# Mutating a nanobody against the Mic1 domain

The target is the Mic1 domain of human Regulator of MON1-CCZ1 complex.

Target sequence: KKEMPHKFVIAVLMEYIRSLNQFQIAVQHYLHELVIKTLVQHNLFYMLHQFLQYHVLSDSKPLACLLLSLESFYPPAHQLSLDMLKRLSTANDEIVEVLLSKHQVLAALRFIRGIGGHDNISARKFLDAAKQTEDNMLFYTIFRFFEQRNQRLRGSPNFTPGEHCEE

Starting nanobody, numbered sequentially along the chain: QVQLVESGGGVVQPGRSLRLSCAASGFTLSDYDTGWYRQAPGKQRELVAYIFVGLDLARYADSVKGRFTISRDNSKNTMYLQMNSLKPEDTAVYYCARKASRLSPRYYWGQGTQVTVSS

The two are predicted to dock like this:
């Protein structure tokens, strides 16, 4: 009985979202927030996971960032958020920032090398993250990577950085 | 300038209570997601309690549920963490944090306040 009101709210919200998608009307972020709020409020993390896994909720940077804040309450939200960011193709800077904030410096480097964007990335963010690990070999490896990049870029001084998840 | 200043830490015996305060300046506390994190020696920083402004919802780490309560006094632009039934495992530096924006995985951090629970 107590569950019927929130399950009904979820069903109404999802039908509304489905209708908006059917008519190719953009689903506003606040609707996704309402769905997530209701699911989190009632500990329905399994249902949240299914909605994200089956792409019932549309991918967006705001949604991915919201999922990151849920990680401590539902650890799989981290990977769900990263997967969503990767699907957006416009969120590479956000992916790097998330990986560096988790001290996954080599994973971040591998990611940017895989997408071919390492010439546009701030060496300082990587070096600072590597220093925080207190692994001198990691720090040296990162230093050497960016030293070699800087030598290659000497004839191309207009390097454009853009590395944040802010609006 | 965005600033977060924690206070209220100290040394207490197991089973006792403390209230931590986070005075915010340079922004309106109620407009942003904010929370309390802690870091014990040799461990990574972990979330303790969090207020989702857009969700109008407070959530807690499992290890502190039922013992800790997060709250805000908007008239003082201050966030609180009431910590009851403290355990030695709660010993850590406690930080308050504000999400940089709704769309950012980044946070602004305070300087931290030490909480030590020991006999």
């Amino acid at each position: 009985k107590k569950e019927m009101p929130h399950k009904f709210v979820i069903a109404v919200l999802m039908e509304y979202i489905r209708s908006l998608n059917q008519f190719q009307i953009a689903v506003q972020h606040y609707l996704h927030e309402l769905v997530i709020k209701t699911l989190v409020q009632h500990n329905l993390f399994y249902m949240l996971h299914q909605f994200l896994q089956y792409h019932v909720l549309s991918d967006s940077k705001p949604l991915a960032c919201l999922l990151l804040s849920l990680e401590s309450f539902y650890p799989p939200a981290h990977q769900l958020s990263l997967d969503m960011l990767k699907r957006l193709s416009t969120a590479n800077d956000e992916i790097v920032e998330v990986l560096l904030s988790k001290h996954q410096v080599l994973a971040a480097l591998r990611f940017i090398r895989g997408i071919g964007g390492h010439d546009n990335i701030s060496a300082r963010k990587f070096l600072d993250a590597a220093k925080q690990t207190e692994d001198n070999m990691l720090f040296y490896t990162i230093f050497r990577f960016f030293e070699q990049r800087n030598q290659r870029l000497r004839g191309s001084p207009n390097f454009t950085p853009g590395e944040h998840c802010e609006e | 300038q965005v600033q977060l200043v924690e206070s209220g830490g100290g040394v207490v015996q197991p089973g006792r209570s403390l209230r931590l305060s986070c005075a915010a300046s340079g922004f309106t506390l109620s407009d942003y997601d904010t929370g309390w994190y802690r870091q014990a020696p040799g461990k990574q920083r972990e979330l303790v309690a969090y207020i989702f402004v857009g969700l109008d919802l407070a959530r807690y780490a499992d290890s502190v549920k039922g013992r800790f309560t997060i709250s805000r006094d908007n008239s003082k632009n201050t966030m609180y963490l009431q910590m009851n039934s403290l355990k030695p495992e709660d010993t850590a530096v406690y930080y308050c944090a504000r999400k940089a924006s709704r769309l950012s995985p980044r946070y602004y951090w305070g300087q931290g306040t030490q909480v030590t629970v020991s006999s």

All structures and binding outcomes here are computed, and none has been checked by experiment.

## Step 1: Y50M

The binder's Tyr50, in CDR2, rests against target Ser69 and Phe73. What happens when it becomes methionine?

Prediction: The mutant is predicted to bind worse, so the starting design stays. No reliable placement emerges; a slender, flexible chain may support this patch poorly.

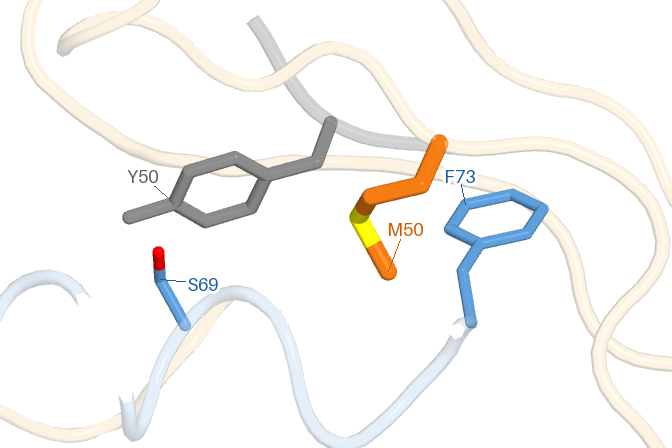
Y50M near target Ser69 and Phe73, with the old side chain gray, the new one orange and target residues blue. The close-ups each come from a single predicted structure, whose polar contacts are dashed; the text follows the consensus of the predictions, so the two can differ.

## Step 2: P105V

In the binder's CDR3, Pro105 touches target Val98. How does valine compare?

Prediction: Valine comes out ahead in the prediction and is kept. The binder shifts, setting Val105 against target Ser101 and Lys102 and adding CDR2 contacts with Ile36 and Lys37, while losing some others. Removing proline's backbone constraint may let the loop settle differently.

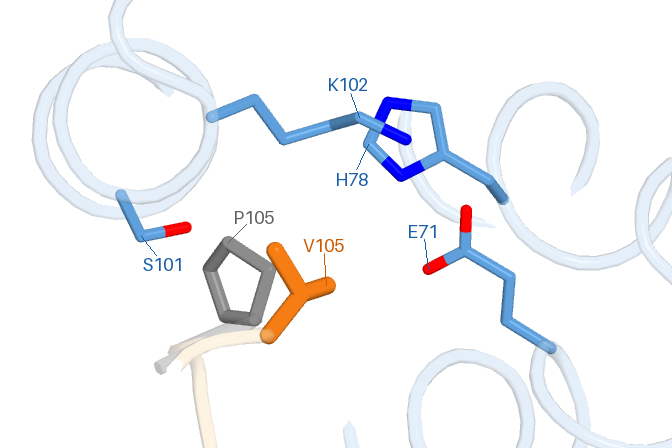
P105V, with the old binder laid onto the new pose, near target Glu71, His78, Ser101 and Lys102.

## Step 3: K99H

The binder's Lys99, in CDR3, only grazes target Leu68 and Ser69. What does histidine do here?

Prediction: Predicted binding is essentially unchanged, and lysine stays. His99 hydrogen-bonds to target Ser72, but the binder moves and its Leu47, Tyr50 and Phe52 leave target Phe73. Gains and losses may cancel.

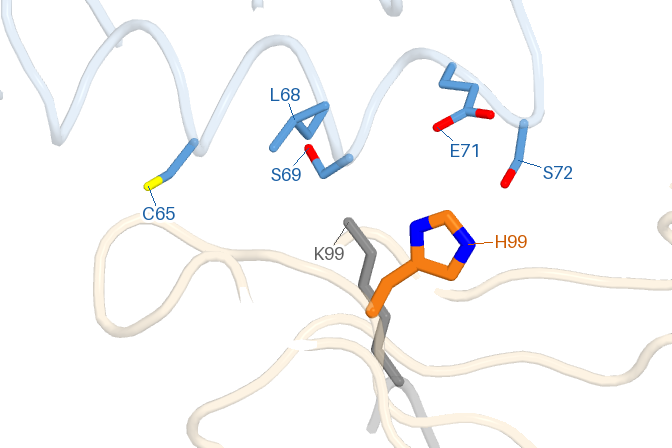
K99H near target Leu68, Ser69 and Ser72.

## Step 4: Y50Q + K99M

Binder Tyr50 now leans on target Phe73, while Lys99 skims target Leu68 and Ser69. What if they become glutamine and methionine?

Prediction: The pair is far inferior by the score and is dropped. The model finds no convincing arrangement. Losing hydrophobic bulk at position 50 is a plausible cause, though K99M may contribute.

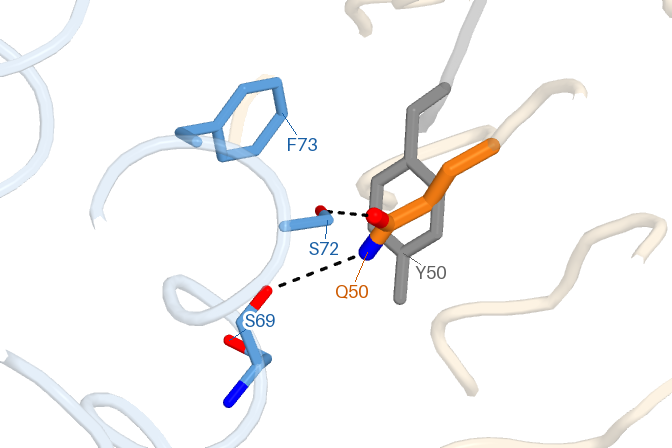
Y50Q near target Ser69, Ser72 and Phe73.

## Step 5: R59Y + V105N

The binder's Arg59, in CDR2, touches target Val40 and Phe73 and hydrogen-bonds to Asn43 and the Val40 backbone. Binder Val105 meets target Ser101 and Lys102. How do tyrosine and asparagine fare?

Prediction: They score about level with the best design so far and are not kept. Tyr59 covers much the same patch plus target Phe45, while Asn105 hydrogen-bonds to target Glu71 and His78. Binder Leu55 loses contacts, perhaps offsetting these gains.

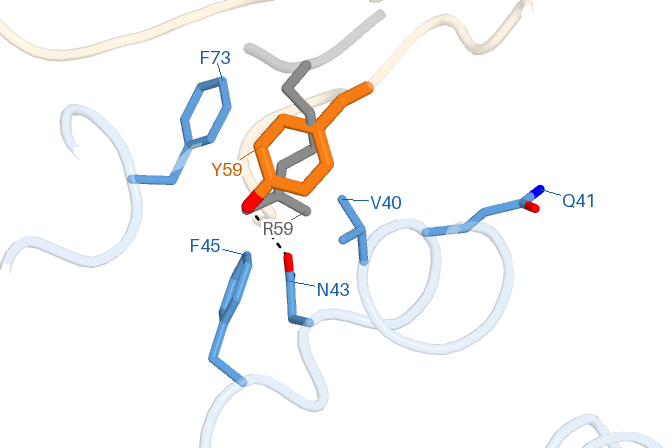
R59Y near target Val40, Asn43, Phe45 and Phe73.

## Step 6: Y50W + Y107Q

Binder Tyr50 contacts target Phe73, and Tyr107 in CDR3 brushes target Ser72. What follows from tryptophan and glutamine?

Prediction: The predicted effect is neutral, and neither is adopted. Trp50 still meets target Phe73, suggesting room for a larger ring, while Gln107 has no lasting contact.

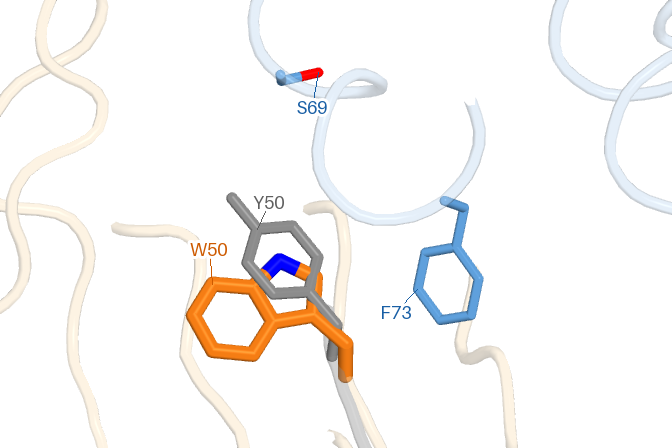
Y50W near target Ser69 and Phe73.

## Step 7: K99R + L103F

Binder Lys99 lightly touches target Leu68 and Ser69. Leu103, also in CDR3, sits among target Cys65, Leu68, Glu94, Glu97 and Val98. What do arginine and phenylalanine change?

Prediction: Predicted binding is improved, and both carry forward. Arg99 lies against target Leu68 and Ser69 and hydrogen-bonds to the Leu68 backbone. Phe103 keeps leucine's partners, adds target Lys61, Ala64 and Leu85, and forms a backbone-to-backbone hydrogen bond with Val98. The ring probably fills a pocket between helices more completely, although either mutation could drive the gain.

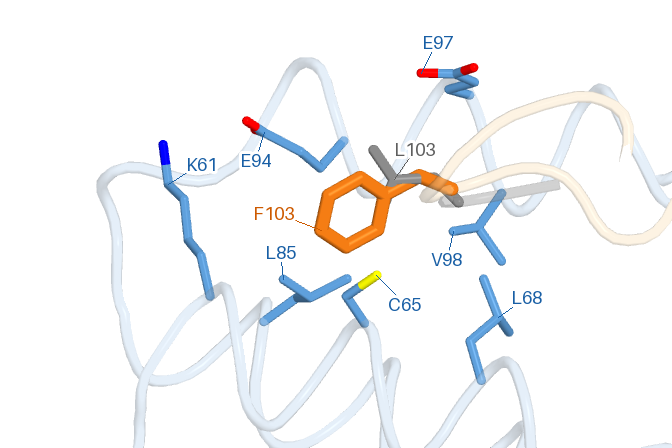
L103F among target Lys61, Cys65, Leu68, Leu85 and Val98.

## Step 8: F52L

In the binder's CDR2, Phe52 presses on target Ser69, Leu70 and Phe73. How does the smaller leucine perform?

Prediction: It is predicted to bind better and is retained. Leu52 keeps the same partners, while binder Leu55, Arg59 and Arg106 pick up target Glu33, Val40 and His103, respectively. Less bulk may let the surrounding loops seat more closely.

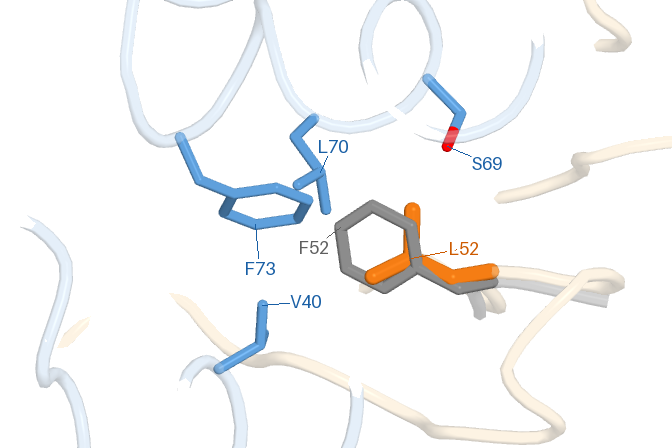
F52L near target Val40, Ser69, Leu70 and Phe73.

## Step 9: R102G + Y107H

In CDR3, binder Arg102 touches target Cys65, and Tyr107 now hydrogen-bonds to target Ser72. What happens with glycine and histidine?

Prediction: The predicted effect is slightly positive, and both are kept. Gly102 only skims target Cys65 and Leu68, and His107 hardly reaches target Ser72. These contacts do not explain the gain.

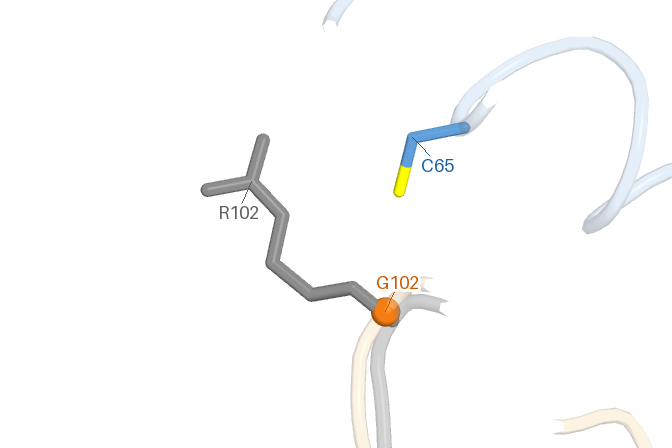
R102G beside target Cys65.

## Step 10: G54N + H107T

Binder Gly54, in CDR2, grazes target Glu33 and Leu66, as His107 does target Ser72. Do asparagine and threonine make a difference?

Prediction: The score hardly moves, so both are set aside. Asn54 remains at the fringe and Thr107 has no stable partner, suggesting that neither contributes much.

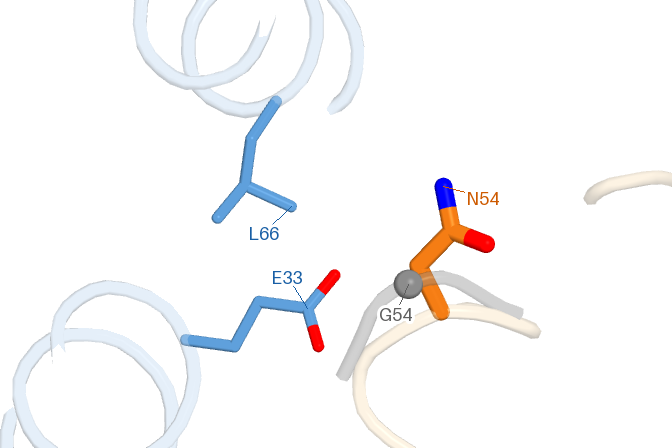
G54N near target Glu33 and Leu66.

## Step 11: S101G

The binder's own Ser101, in CDR3, hydrogen-bonds to target Glu97. What does removing its side chain do?

Prediction: Glycine is superior by the score and joins the best design so far. The bond disappears, but binder Tyr50 and His107 both gain hydrogen bonds to target Ser72. A more pliable loop may permit this trade.

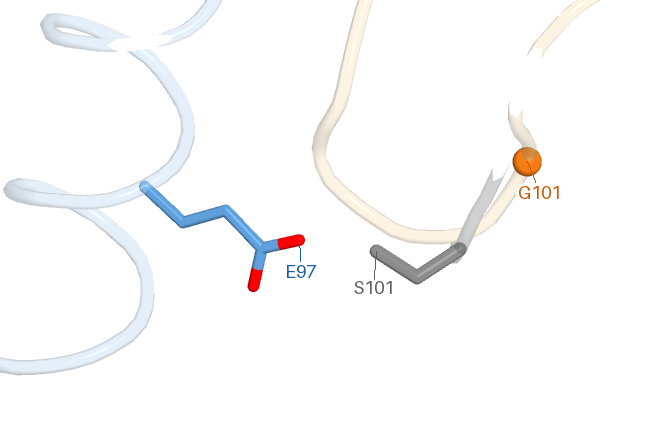
Binder S101G beside target Glu97.

## Step 12: Y50L + L55Y

Binder Tyr50 hydrogen-bonds to target Ser72. Leu55, in CDR2, touches target Glu33, Lys37 and Leu66, its backbone bonding to Lys37. What if the two exchange residue types?

Prediction: The result is roughly a tie by the score, and the swap is not kept. Leu50 contacts target Phe73, while Tyr55 spreads over target Ile36, Lys37, Val40, Leu66 and Leu70. Added hydrophobic contact may balance the lost Ser72 bond.

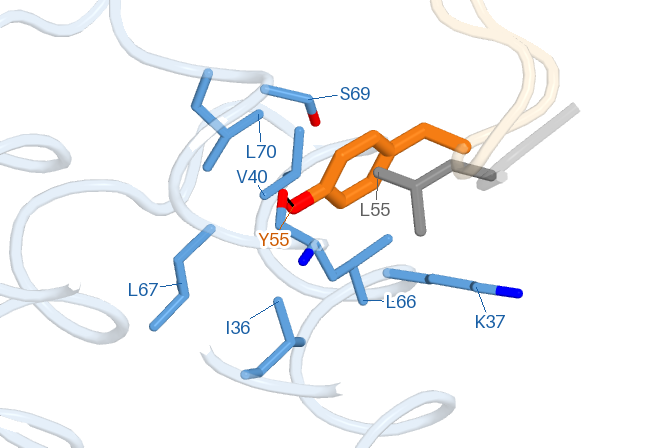
L55Y among target Ile36, Lys37, Val40, Leu66 and Leu70.

## Step 13: G54K

Binder Gly54 lies just within reach of target Glu33. What does a positive charge bring?

Prediction: Predicted binding stays about the same, and glycine remains. Lys54 merely brushes target Glu33 and Leu66 without a salt bridge, which may be why the charge adds little.

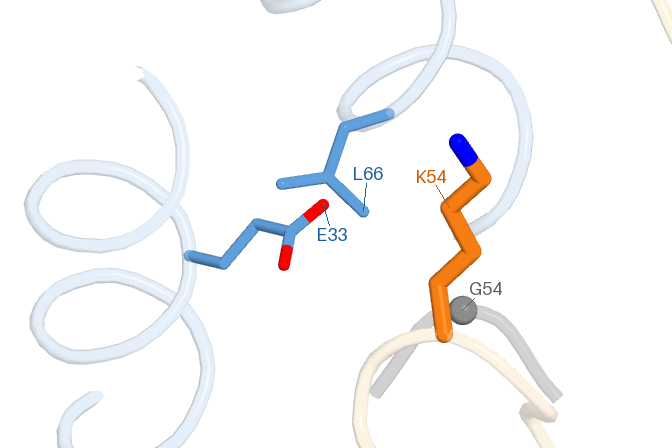
G54K near target Glu33 and Leu66.

## Step 14: A58L

Binder Ala58, in CDR2, has no persistent contact with the target. How does a longer side chain fare?

Prediction: It comes out about even in the prediction and is not adopted. Leu58 finds no partner either, probably because it lies outside the interface.

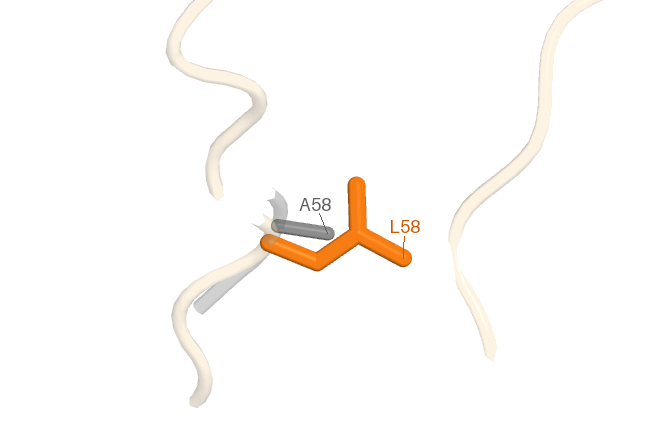
A58L, with no target residue close enough to draw.

## Step 15: L29I + S30G

Binder Leu29 and Ser30, in CDR1, make no sustained target contact. What do isoleucine and glycine do?

Prediction: The predicted effect is negligible, and the originals stay. Both replacements also remain clear of the target, the likely explanation.

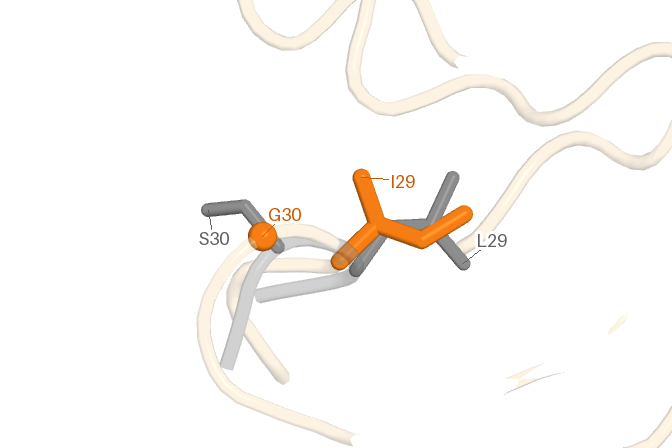
L29I + S30G, with no target residue close enough to draw.

## Step 16: L52Y + R106L

Binder Leu52 rests on target Phe73. Arg106, in CDR3, touches target Ser101 and hydrogen-bonds to Gln132. How do tyrosine and leucine compare?

Prediction: They come out behind in the prediction and are discarded. Tyr52 hydrogen-bonds to target Ser72, but binder Tyr50 loses its hold there, and Leu106 cannot bond to target Gln132. Crowding at position 52, the missing arginine, or both may be responsible.

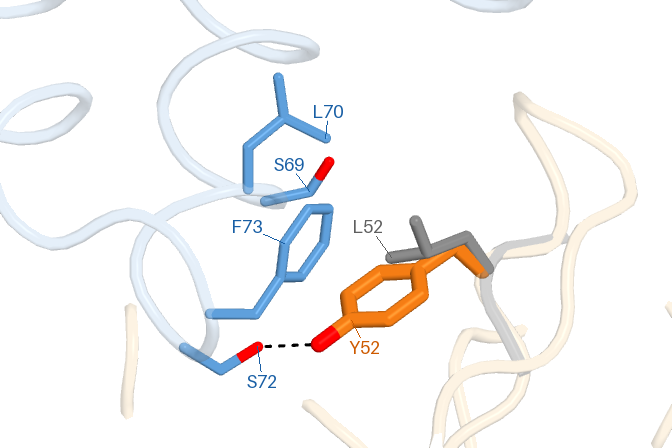
L52Y near target Ser69, Leu70, Ser72 and Phe73.

## Step 17: D33F + V105W

Binder Asp33, in CDR1, grazes target Ser69. Binder Val105 nestles among target Leu68, Glu71, Ser101 and Lys102, its backbone bonding to that serine. What happens when both become aromatic?

Prediction: Predicted binding is sharply reduced, and neither is kept. No dependable complex emerges to show why. Tryptophan may be too large for valine's niche, or position 33 may need its aspartate.

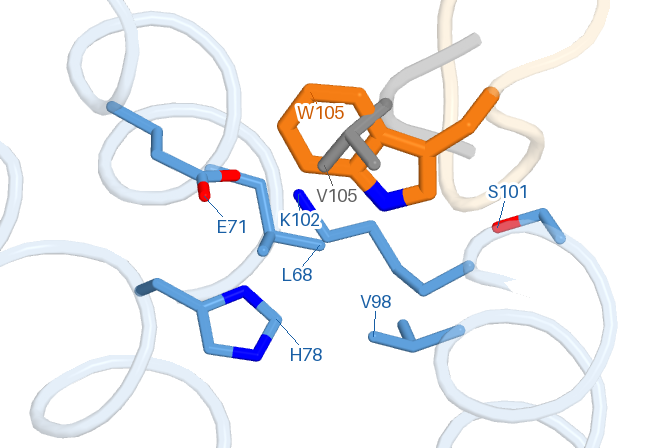
V105W near target Leu68, Glu71, Ser101 and Lys102.

## Step 18: D33T + L55Q

Binder Asp33 sits at the edge of target Ser69, while Leu55 lies against target Glu33, Lys37 and Leu66. What do threonine and glutamine bring?

Prediction: The predicted effect is strongly negative, and the pair is rejected. The binder cannot be placed reliably. Polar glutamine may suit leucine's partly hydrophobic patch poorly, but losing Asp33 could also matter.

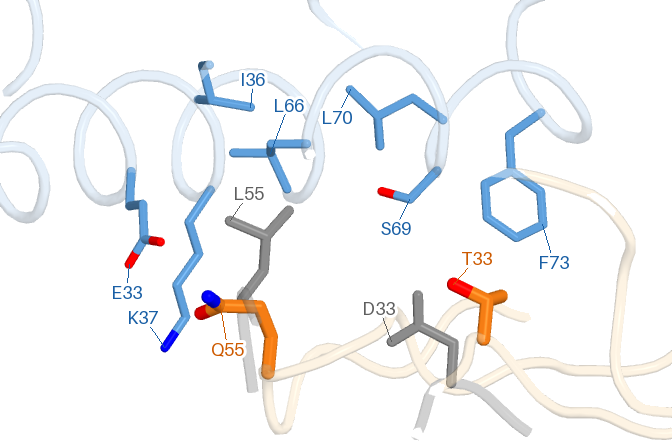
D33T + L55Q near target Glu33, Lys37, Leu66 and Ser69.

## What this target wants from a binder

The best design overall comes from step 11 and carries F52L + K99R + S101G + R102G + L103F + P105V + Y107H. It is predicted to bind far better than the start, with a confidently modelled interface.

Final sequence: QVQLVESGGGVVQPGRSLRLSCAASGFTLSDYDTGWYRQAPGKQRELVAYILVGLDLARYADSVKGRFTISRDNSKNTMYLQMNSLKPEDTAVYYCARRAGGFSVRHYWGQGTQVTVSS

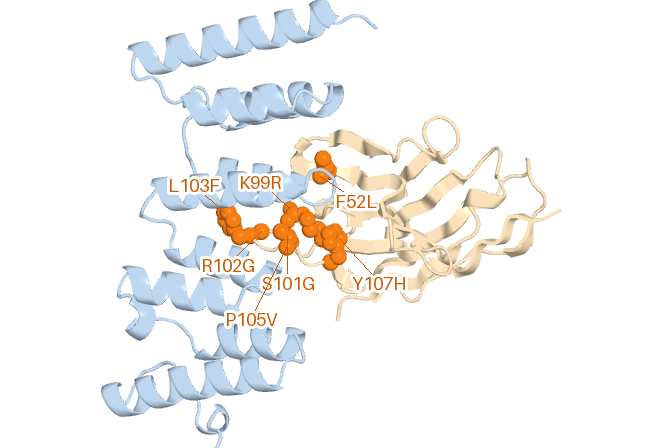
The final complex, with the target pale blue, the binder pale orange and side chains that differ from the start as orange spheres.

In the binder's CDR3, the predictions favor phenylalanine at 103, between the target helices bearing Leu68 and Val98, together with arginine at 99 beside target Ser69. They also favor compact valine at 105 and glycine at 101, with a slight benefit from Gly102 and His107 as a pair. Binder Arg106 supplies a polar link to target Gln132.

In CDR2, they favor a substantial, largely hydrophobic residue at 50, where tyrosine also bonds to target Ser72, and leucine over phenylalanine at 52. Binder Leu52, Arg59 and framework Leu47 gather around target Phe73, with Arg59 also bonding to target Asn43. Binder Leu55 and Leu57 provide hydrophobic cover along the target helix from Glu33 to Gln41.

The predictions disfavor methionine at binder position 50. Glutamine at 50 or 55, tyrosine at 52, tryptophan at 105, methionine at 99 and replacing Asp33 or Arg106 all warrant caution, though each appears only in a paired mutation. The mutations tried at 29, 30, 54 and 58 offer no predicted gain.